# Tuning an antibody Fv against a DUF1508 domain-containing protein

Target, a DUF1508 domain-containing protein from Alphaproteobacteria: MALIDMKEKANESDAYRFRMLGNGVPVIVVVSRAAAQIAGGFHNNRAHFATLADAKHSKGDLEQKGSVLIDAADL

Starting Fv, numbered sequentially along each chain: VH: QVQLVQSGAEVKKPGSSVKVSCKASGGSLSKDAISWVRQAPGQGLEWMGGIAVKSGMTNYAQKFQGRVTITADESTSTAYMELSSLRSEDTAVYYCARLSDLDALLDFWGQGTLVTVSS VL: DIQMTQSPSSLSASVGDRVTITCRASQSINKYLNWYQQKPGKAPKLLIYAASNLGSGVPSRFSGSGSGTDFTLTISSLQPEDFATYYCQQDYSNSFTFGQGTKVEIK

In silico complex, binder last:
């Protein structure tokens, strides 16, 4: 796995996003409200989203600014 | 503009099932999730469950677990909600809703389907 | 399930008034709190997501605040089209429960 979850505290992160590290560089993971609701809530499913984000990142499936988007289609 | 169009009103007897459809027009559901929310007459909103259309992954509210089945047909851009073992307290308007994927800035809701359960 | 309690259940106000509605969760939901507006015979409309972020096309007179268990929806200057029922909803964990609603009526 190339990405490592930074495990930011709840009050330190924006809703529906968190940071991971790839070779020491921050990568922003953005989770849609739709994906969060189907998965059972953003906060309680962060590890699942991190796994999905690592897989997408390893394939180069990135947004224009280098972030990883997890939407309903990724579930 | 994407619109969600639901099937028409239904009258059902206790103990039966109802299946409400929700069809997207003007776009595809393949990248989306569809949620179902109901509202009994004069009452508040109640989230029932939802589906990620592409994978078929579902999440149901605990209250409806075992009675609700949500499905989707990606090829027809239609989602379905089936509620079994109907009771009079299931009389409600049933809404489908699509959350916008990026930043969830705009939701799209169907017009609602009245289901009346009476003897 | 997390219970969501709104206060007040109803209120009467005049055009131009500042209106404040509160929503309390039975346990911490961080900032995973949405606000919806619903007019009679219509589907709900998203106003606020993640406690404080305006939905698309929502007028800036609407604002949301709070985190943890206590949340507030504020309408800074009530307009005629704002007479409706308002619902909070937590989407922190299943079953994504709604508050019982707050009806805002013309005085």
């Amino acid at each position: 796995m190339a990405l490592i979850d930074m495990k930011e505290k709840a009050n330190e992160s924006d809703a529906y996003r968190f940071r991971m590290l790839g070779n020491g560089v921050p990568v922003i993971v953005v989770v849609s409200r739709a994906a969060a609701q189907i998965a059972g809530g953003f906060h309680n499913n962060r590890a699942h989203f991190a796994t999905l984000a690592d897989a997408k990142h390893s394939k180069g499936d990135l947004e224009q600014k280098g972030s990883v988007l997890i939407d309903a289609a990724d579930l | 503009q994407v619109q969600l169009v639901q099937s028409g009103a239904e009258v059902k007897k206790p103990g039966s099932s109802v299946k409400v459809s929700c069809k997207a027009s003007g776009g595809s559901l393949s990248k989306d999730a569809i949620s179902w929310v109901r509202q009994a007459p004069g009452q508040g909103l109640e989230w029932m469950g939802g589906i990620a259309v592409k994978s078929g992954m579902t999440n149901y509210a605990q209250k409806f677990q075992g009675r609700v089945t949500i499905t989707a047909d990606e090829s027809t851009s239609t989602a379905y909600m089936e509620l079994s073992s109907l009771r009079s307290e299931d009389t409600a308007v049933y809404y489908c809703a699509r959350l916008s994927d990026l930043d969830a800035l705009l939701d799209f809701w169907g017009q609602g389907t009245l289901v009346t359960v009476s003897s | 399930d997390i219970q969501m309690t709104q206060s007040p259940s109803s209120l009467s106000a005049s055009v131009g008034d500042r209106v404040t509605i509160t929503c309390r969760a039975s346990q911490s939901i961080n900032k995973y709190l949405n606000w919806y507006q619903q007019k009679p015979g219509k589907a709900p409309k998203l106003l606020i997501y993640a406690a404080s972020n305006l939905g698309s096309g929502v007028p800036s007179r609407f604002s949301g605040s709070g985190s943890g268990t206590d949340f507030t929806l504020t309408i800074s200057s009530l307009q005629p089209e704002d007479f409706a029922t308002y619902y909070c909803q937590q989407d922190y964990s299943n079953s994504f429960t709604f508050g019982q609603g707050t009806k805002v009526e013309i005085k």

All structures and outcomes were computed rather than measured, with each effect judged by comparing predicted interfaces.

## Variant 1

The starting design, the initial reference, received VH N59→S + VH D107→E + VL Y32→W. VH N59 had hydrogen-bonded to the backbone of target Q37, VH D107 had formed a salt bridge with target R33, and VL Y32 had rested against target A15, Y16 and F42.

The variant ranked far worse. Glutamate kept the salt bridge, serine lost the hydrogen bond, and tryptophan traded target A15 for H43. No single change clearly explained so large a drop.

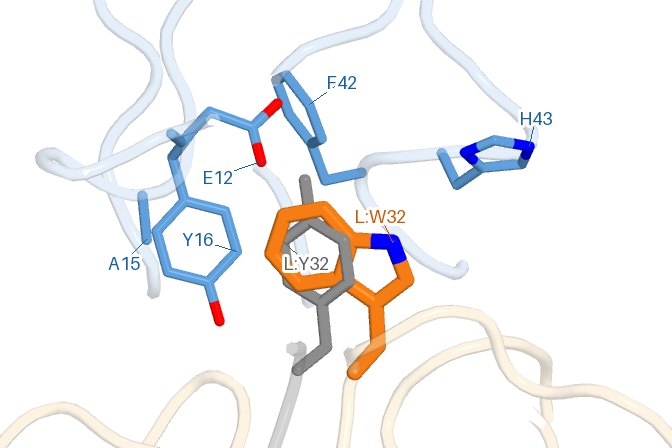
VL Y32→W beside target A15, Y16, F42 and H43, with the old side chain gray, the new one orange and target residues blue. Only one of the repeated predictions is pictured each time, with dashes for its possible hydrogen bonds; the text counts only contacts that most of the models share.

## Variant 2

Next came VH K31→R + VH N59→L + VL K31→R. VH K31 had touched target A73, VH N59 target Q37 and I38, and VL K31 target A15.

The prediction was essentially a tie, and the reference stayed. VH R31 paired with target D71 but approached the positive target K56, while VL R31 bonded to the backbone of target E12. These gains may have offset the hydrogen bond that leucine could not make.

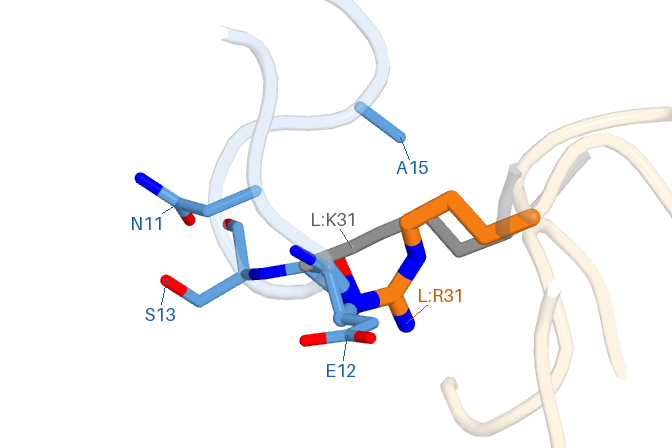
VL K31→R near target E12 and A15.

## Variant 3

In VH I51→R + VH L99→Y + VH D101→E, the leucine had been the best engaged residue, lying against target R33, A34 and Q37. The isoleucine had only grazed target I38, and the aspartate target S32.

This combination came out far behind. VH Y99 hydrogen-bonded to target Q37, but the pose shifted, the salt bridge to target R33 disappeared, and VH E101 sat near the acidic target D71. Charge repulsion and added bulk were plausible costs.

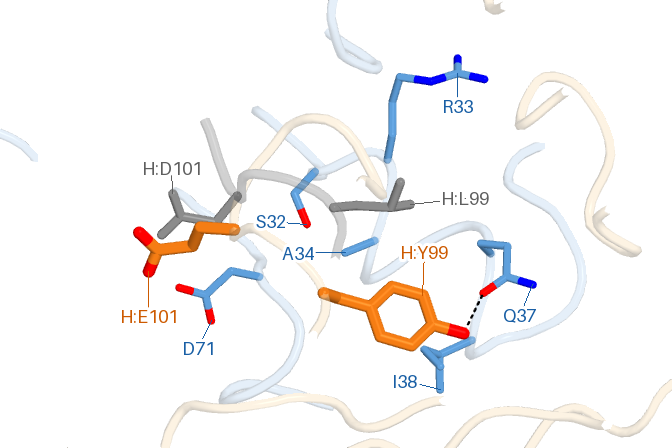
VH L99→Y + VH D101→E among target S32, R33, Q37 and D71.

## Variant 4

VH L99→Y + VH D107→L + VL N30→W replaced the same leucine, the acidic partner of target R33, and an asparagine that had skimmed target A10 and H43.

It underperformed in silico. Tyrosine again bonded to target Q37 and tryptophan settled against target A10 and H43, but VH L107 found no lasting contact. Removing that acid may have hurt, although VL D91 took up a salt bridge with target R33.

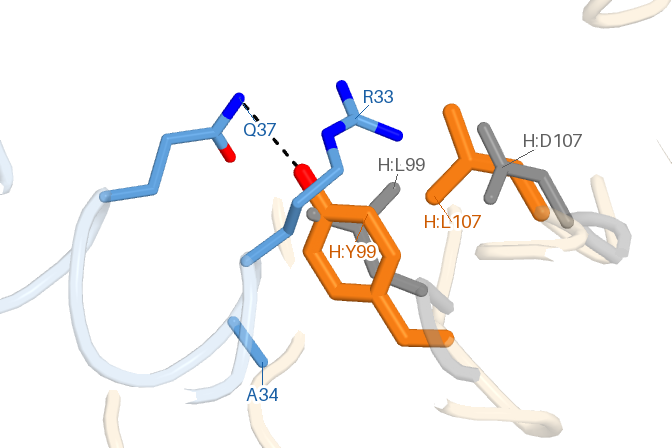
VH L99→Y + VH D107→L with target R33, A34 and Q37.

## Variant 5

VH M57→I + VH D107→L + VL S93→K also removed the acid facing target R33. VH M57 had contacted target I38 and L75, while VL S93 had brushed target G40 and N44.

The result ranked worse. In a shifted pose, isoleucine kept the methionine's partners, lysine hardly reached the target, and VH L107 again sat idle. The missing salt bridge was a suspect shared with variant 4, though neither isolated it.

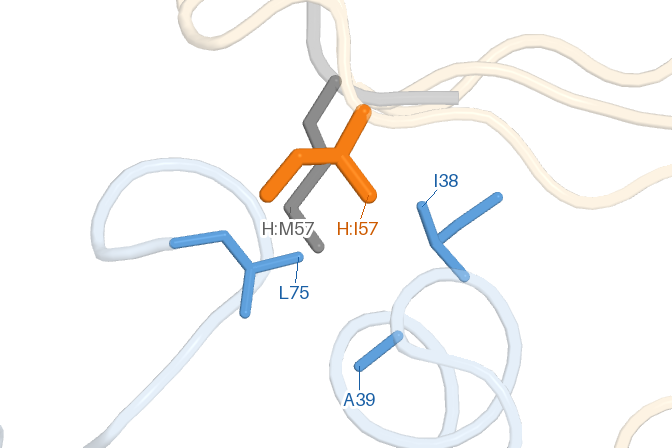
VH M57→I near target I38, A39 and L75.

## Variant 6

This variant carried VH A33→Y + VL Y49→Q + VL Y92→L. VH A33 had sat against target A34 and I38, VL Y49 against target R33, and VL Y92 against target H43.

It fell far behind in the prediction, with no reliable pose from which to read contacts. A tyrosine may have been too large for the alanine's space, but the loss of the VL aromatic rings could also have mattered.

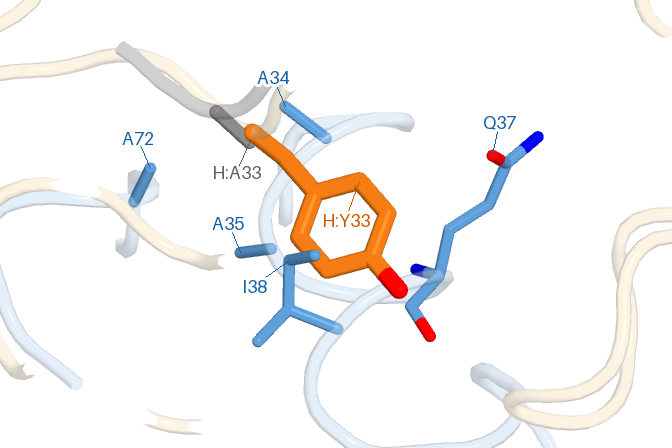
VH A33→Y laid onto the reference pose, near target A34, I38 and A72.

## Variant 7

The mutations were VH S55→L + VL N30→R + VL A50→E. The serine had bonded to the backbone of target L75, the asparagine had lightly touched target A10 and H43, and the alanine had lain against target Y16.

The variant underperformed badly and could not be placed with confidence. One possible cause was the glutamate, since burying a charge beside an aromatic ring sacrifices favorable interactions with water.

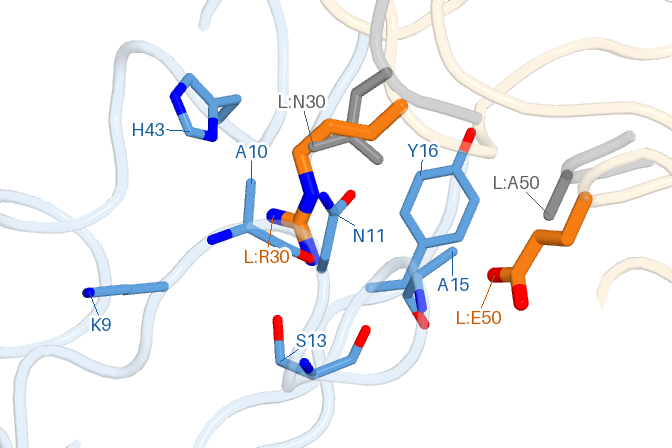
VL N30→R + VL A50→E laid onto the reference pose, near target A10, Y16 and H43.

## Variant 8

VH K31→R + VL N30→V + VL Y32→R revisited familiar positions. The lysine had touched target A73, the asparagine had been peripheral, and the tyrosine had covered target A15, Y16 and F42.

This set ranked better and became the reference. The pose shifted: VH R31 formed a salt bridge with target D71, VL R32 bonded to the backbone of target S13, and VL V30 made no steady contact. The new polar contacts may have outweighed both the loss of the VH D107 salt bridge and the like-charge contact between VL R32 and target R33.

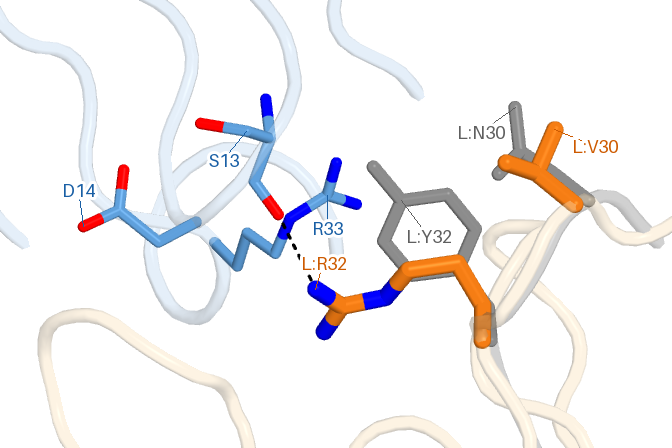
VL Y32→R + VL N30→V near target S13, D14 and R33, with the earlier binder laid onto this variant's pose.

## Variant 9

VH A33→L + VH L102→K + VH D103→W followed. In the shifted pose, the alanine had touched target I38, the leucine had shared a backbone hydrogen bond with target R33, and the aspartate had grazed target D14 and R33.

The variant came out behind. Lysine formed a salt bridge with target D14, tryptophan leaned on that same residue, and VH L33 reached target A34, I38 and A72. Losing the backbone bond or crowding VH position 33 may have cost more than these contacts returned.

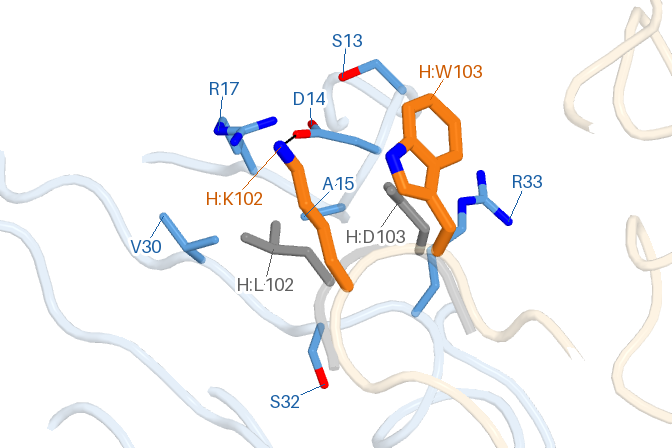
VH L102→K + VH D103→W around target D14, R17 and R33.

## Variant 10

VH S55→L + VH D101→V + VH L102→Y altered two loops. The serine now only brushed target L75. The aspartate had hydrogen-bonded to target S32 and A34 while lying near target D71, and the leucine's backbone had bonded to target R33.

The variant outperformed the reference in silico and replaced it. VH V101 nestled against target D71, A72 and A73, VH Y102 against target S32 and L69, and VH L55 against target L75. Their backbones bonded to target A72, A34 and L75, respectively. Relief of acid–acid repulsion and fuller packing probably helped together. VH S55→L had also appeared in variant 7, a reminder that a group's outcome need not apply to each member.

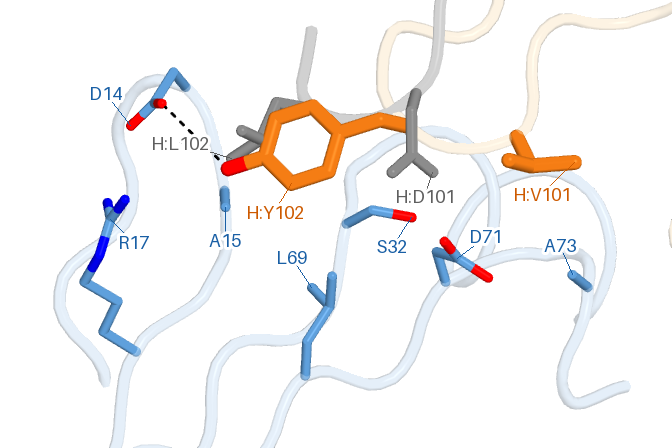
VH D101→V + VH L102→Y among target S32, L69, D71 and A73.

## Variant 11

VH G50→Y + VH S100→R + VH V101→Y enlarged three residues. The glycine and serine had made marginal contact with target I38 and A34, respectively, and the valine had fitted against target D71, A72 and A73.

It ranked far worse, and no trustworthy pose emerged. Crowding was a reasonable guess, because a small residue with little contact does not necessarily have free space around it.

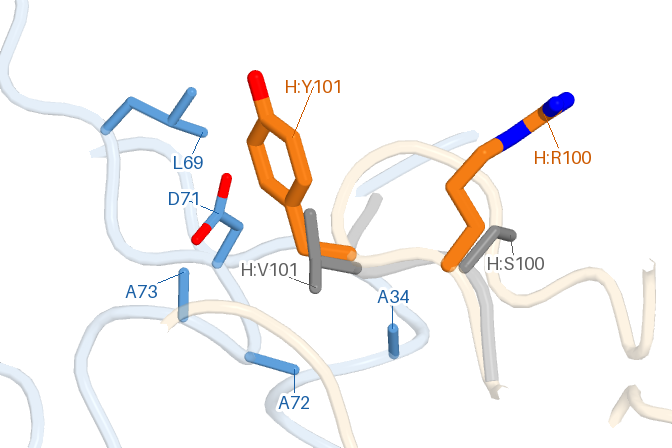
VH V101→Y + VH S100→R laid onto the reference pose, near target A34, D71 and A72.

## Variant 12

VH R31→S + VH N59→G + VL Y92→R changed residues with polar contacts. VH R31 had engaged target A73 and, by now, D74. VH N59 had bonded to target Q37, and the backbone of VL Y92 to target R33.

The prediction put this variant far behind and left its placement uncertain. Shortening the VH side chains presumably removed their bonds, while the new arginine may have been repelled by target R33.

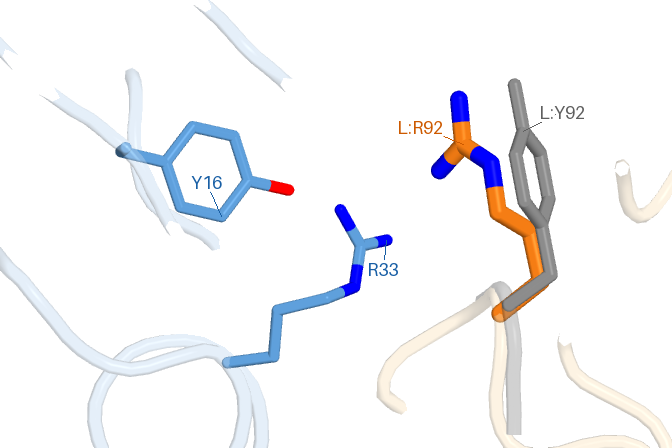
VL Y92→R laid onto the reference pose, beside target Y16 and R33.

## Variant 13

The next set was VH L55→F + VH N59→F + VL R32→D. The leucine had held target L75, the asparagine had met target Q37, I38 and G40, and the arginine had contacted target S13 and R33.

It underperformed by a wide margin, without a dependable pose. Neither phenylalanine nor aspartate could donate the side-chain hydrogen bonds that the target backbone had been accepting, which may have contributed.

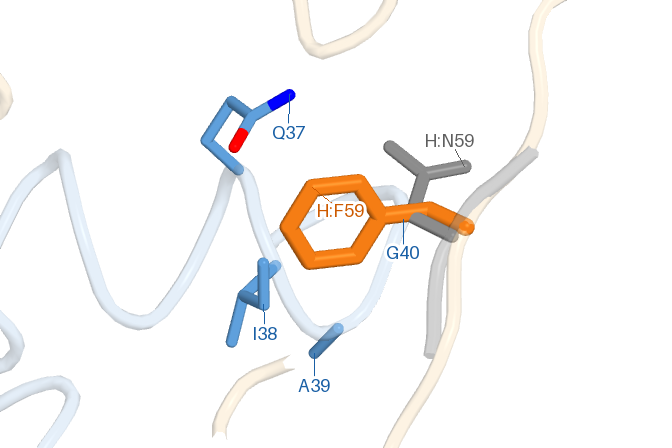
VH N59→F laid onto the reference pose, near target Q37, I38 and G40.

## Variant 14

VH L55→N + VH V101→T + VL F96→V exchanged three nonpolar residues. The leucine had lain against target L75, the valine against target D71, A72 and A73, and the phenylalanine against target Q37.

The variant ranked far worse. VH N55 bonded to the backbone of target A72 and L75, and VL V96 still touched target Q37, but VH T101 kept only its backbone bond to target S32. VH G56 also lost its bond to target L75. Since threonine is about the size of valine, added polarity seemed a likely contributor.

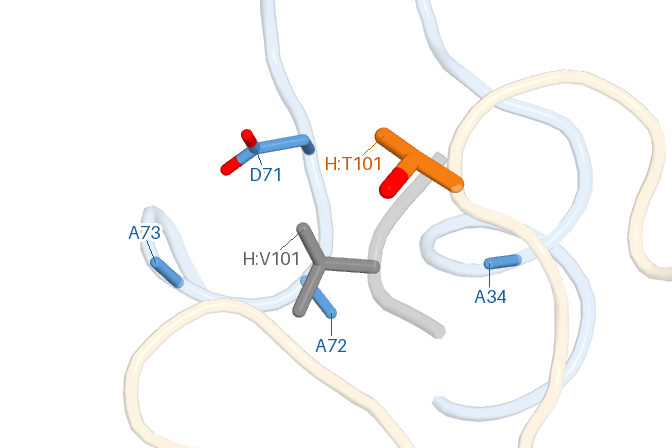
VH V101→T beside target D71, A72 and A73.

## Variant 15

VH G50→E + VH I51→M + VH G56→L lay entirely within CDR-H2. The first two residues had skimmed target I38, while VH G56 had shared a backbone hydrogen bond with target L75.

This design came out far behind, and its pose was unresolved. Glycine permits tight spacing and unusual backbone angles, so either glycine replacement could have distorted the loop.

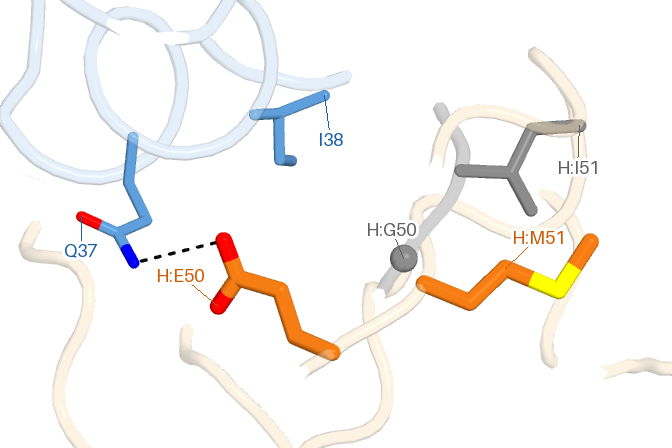
VH G50→E + VH I51→M near target Q37 and I38.

## Variant 16

In VH I51→L + VH M57→Y + VH V101→Y, the isoleucine had scarcely met target I38. The methionine had touched target A39 and H48 and made a backbone bond to target L75, and the valine had covered target D71 through A73.

The variant ranked worse. VH Y57 gained a hydrogen bond to target H48 but lost the backbone bond. VH Y101 kept its backbone bonds yet packed only against target A73, suggesting that the ring fitted less snugly than valine.

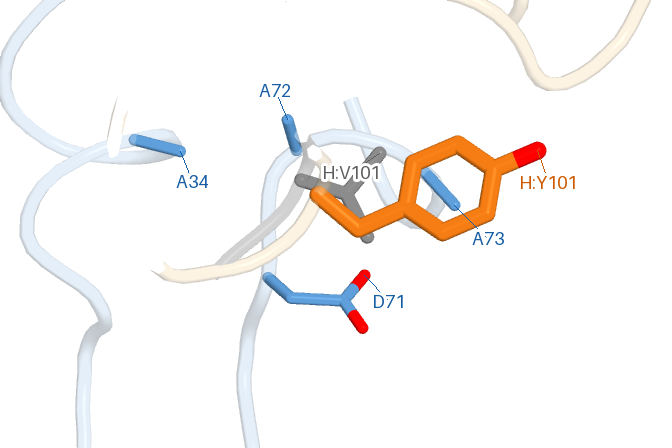
VH V101→Y with target D71, A72 and A73.

## Variant 17

VH D32→S + VH A52→G + VH A104→P came next. VH D32 had lacked any steady target contact, VH A52 had touched target I38 and L75, and VH A104 had touched target A34.

The variant came out ahead and became the reference. Proline lay against target R33 and A34, and although glycine made little contact, nearby VH L55 reached target L52 and D74. The VH R31 salt bridge and the VL Y92 backbone bond were lost. Proline may have stiffened CDR-H3 while glycine let CDR-H2 settle closer, but their contributions could not be separated from the serine's.

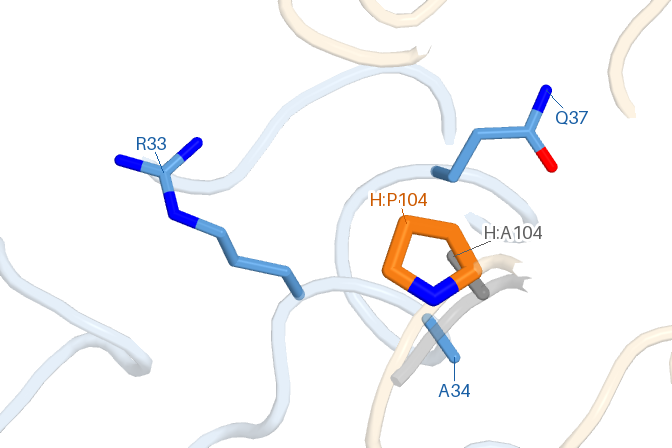
VH A104→P beside target R33, A34 and Q37.

## Variant 18

VH R31→K + VH G52→A + VL N94→D restored two starting residues and added an acid. The arginine had touched target A73, and the glycine had grazed target I38, A72 and L75. The asparagine had rested on target Q37 and G40, its backbone bonding to the former.

It underperformed severely and yielded no credible pose. Both restored residues had been compatible with earlier poses, so suspicion fell on the new charge, though it was never tested alone.

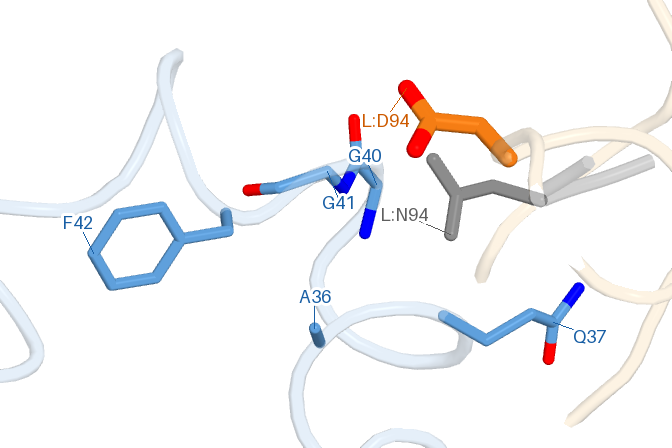
VL N94→D near target Q37, G40 and G41.

## The final design

Variant 17 was the best overall and ranked far better than the start. It carried VH K31→R + VL N30→V + VL Y32→R from variant 8, VH S55→L + VH D101→V + VH L102→Y from variant 10, and its own VH D32→S + VH A52→G + VH A104→P. Its interface was predicted with confidence.

Final sequence: VH: QVQLVQSGAEVKKPGSSVKVSCKASGGSLSRSAISWVRQAPGQGLEWMGGIGVKLGMTNYAQKFQGRVTITADESTSTAYMELSSLRSEDTAVYYCARLSVYDPLLDFWGQGTLVTVSS VL: DIQMTQSPSSLSASVGDRVTITCRASQSIVKRLNWYQQKPGKAPKLLIYAASNLGSGVPSRFSGSGSGTDFTLTISSLQPEDFATYYCQQDYSNSFTFGQGTKVEIK

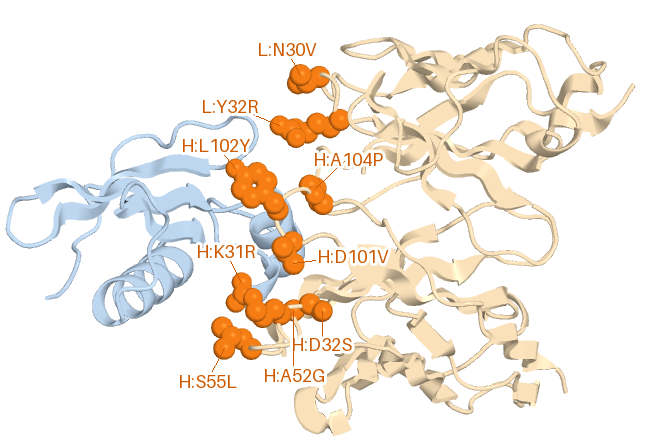
The whole final complex, with the target pale blue, the binder pale orange and side chains that differ from the start as orange spheres.

## What this target wants from a binder

The predictions favored backbone hydrogen bonds supported by close, largely nonpolar packing. In CDR-H3, that meant a compact hydrophobic VH V101 against target D71 through A73, an aromatic VH Y102 lying on target S32 and L69 and bonding to target D14, and VH P104 against target R33 and A34. In CDR-H2, the backbones of VH L55, G56 and M57 held target L75, with flexible nonpolar side chains flanking the glycine.

Around this core, the favored design used neutral amides at VH N59 and VL N94 and an aromatic VL F96 to meet target Q37, while VL R32 donated a hydrogen bond to target S13. Individual salt bridges appeared more dispensable.

The predictions disfavored combinations that enlarged VH A33, G50, G56 or L99, put a polar or bulky residue at VH position 101, or placed an acid at VL position 32, 50 or 94. Because mutations always came in groups, each of these preferences remained an inference.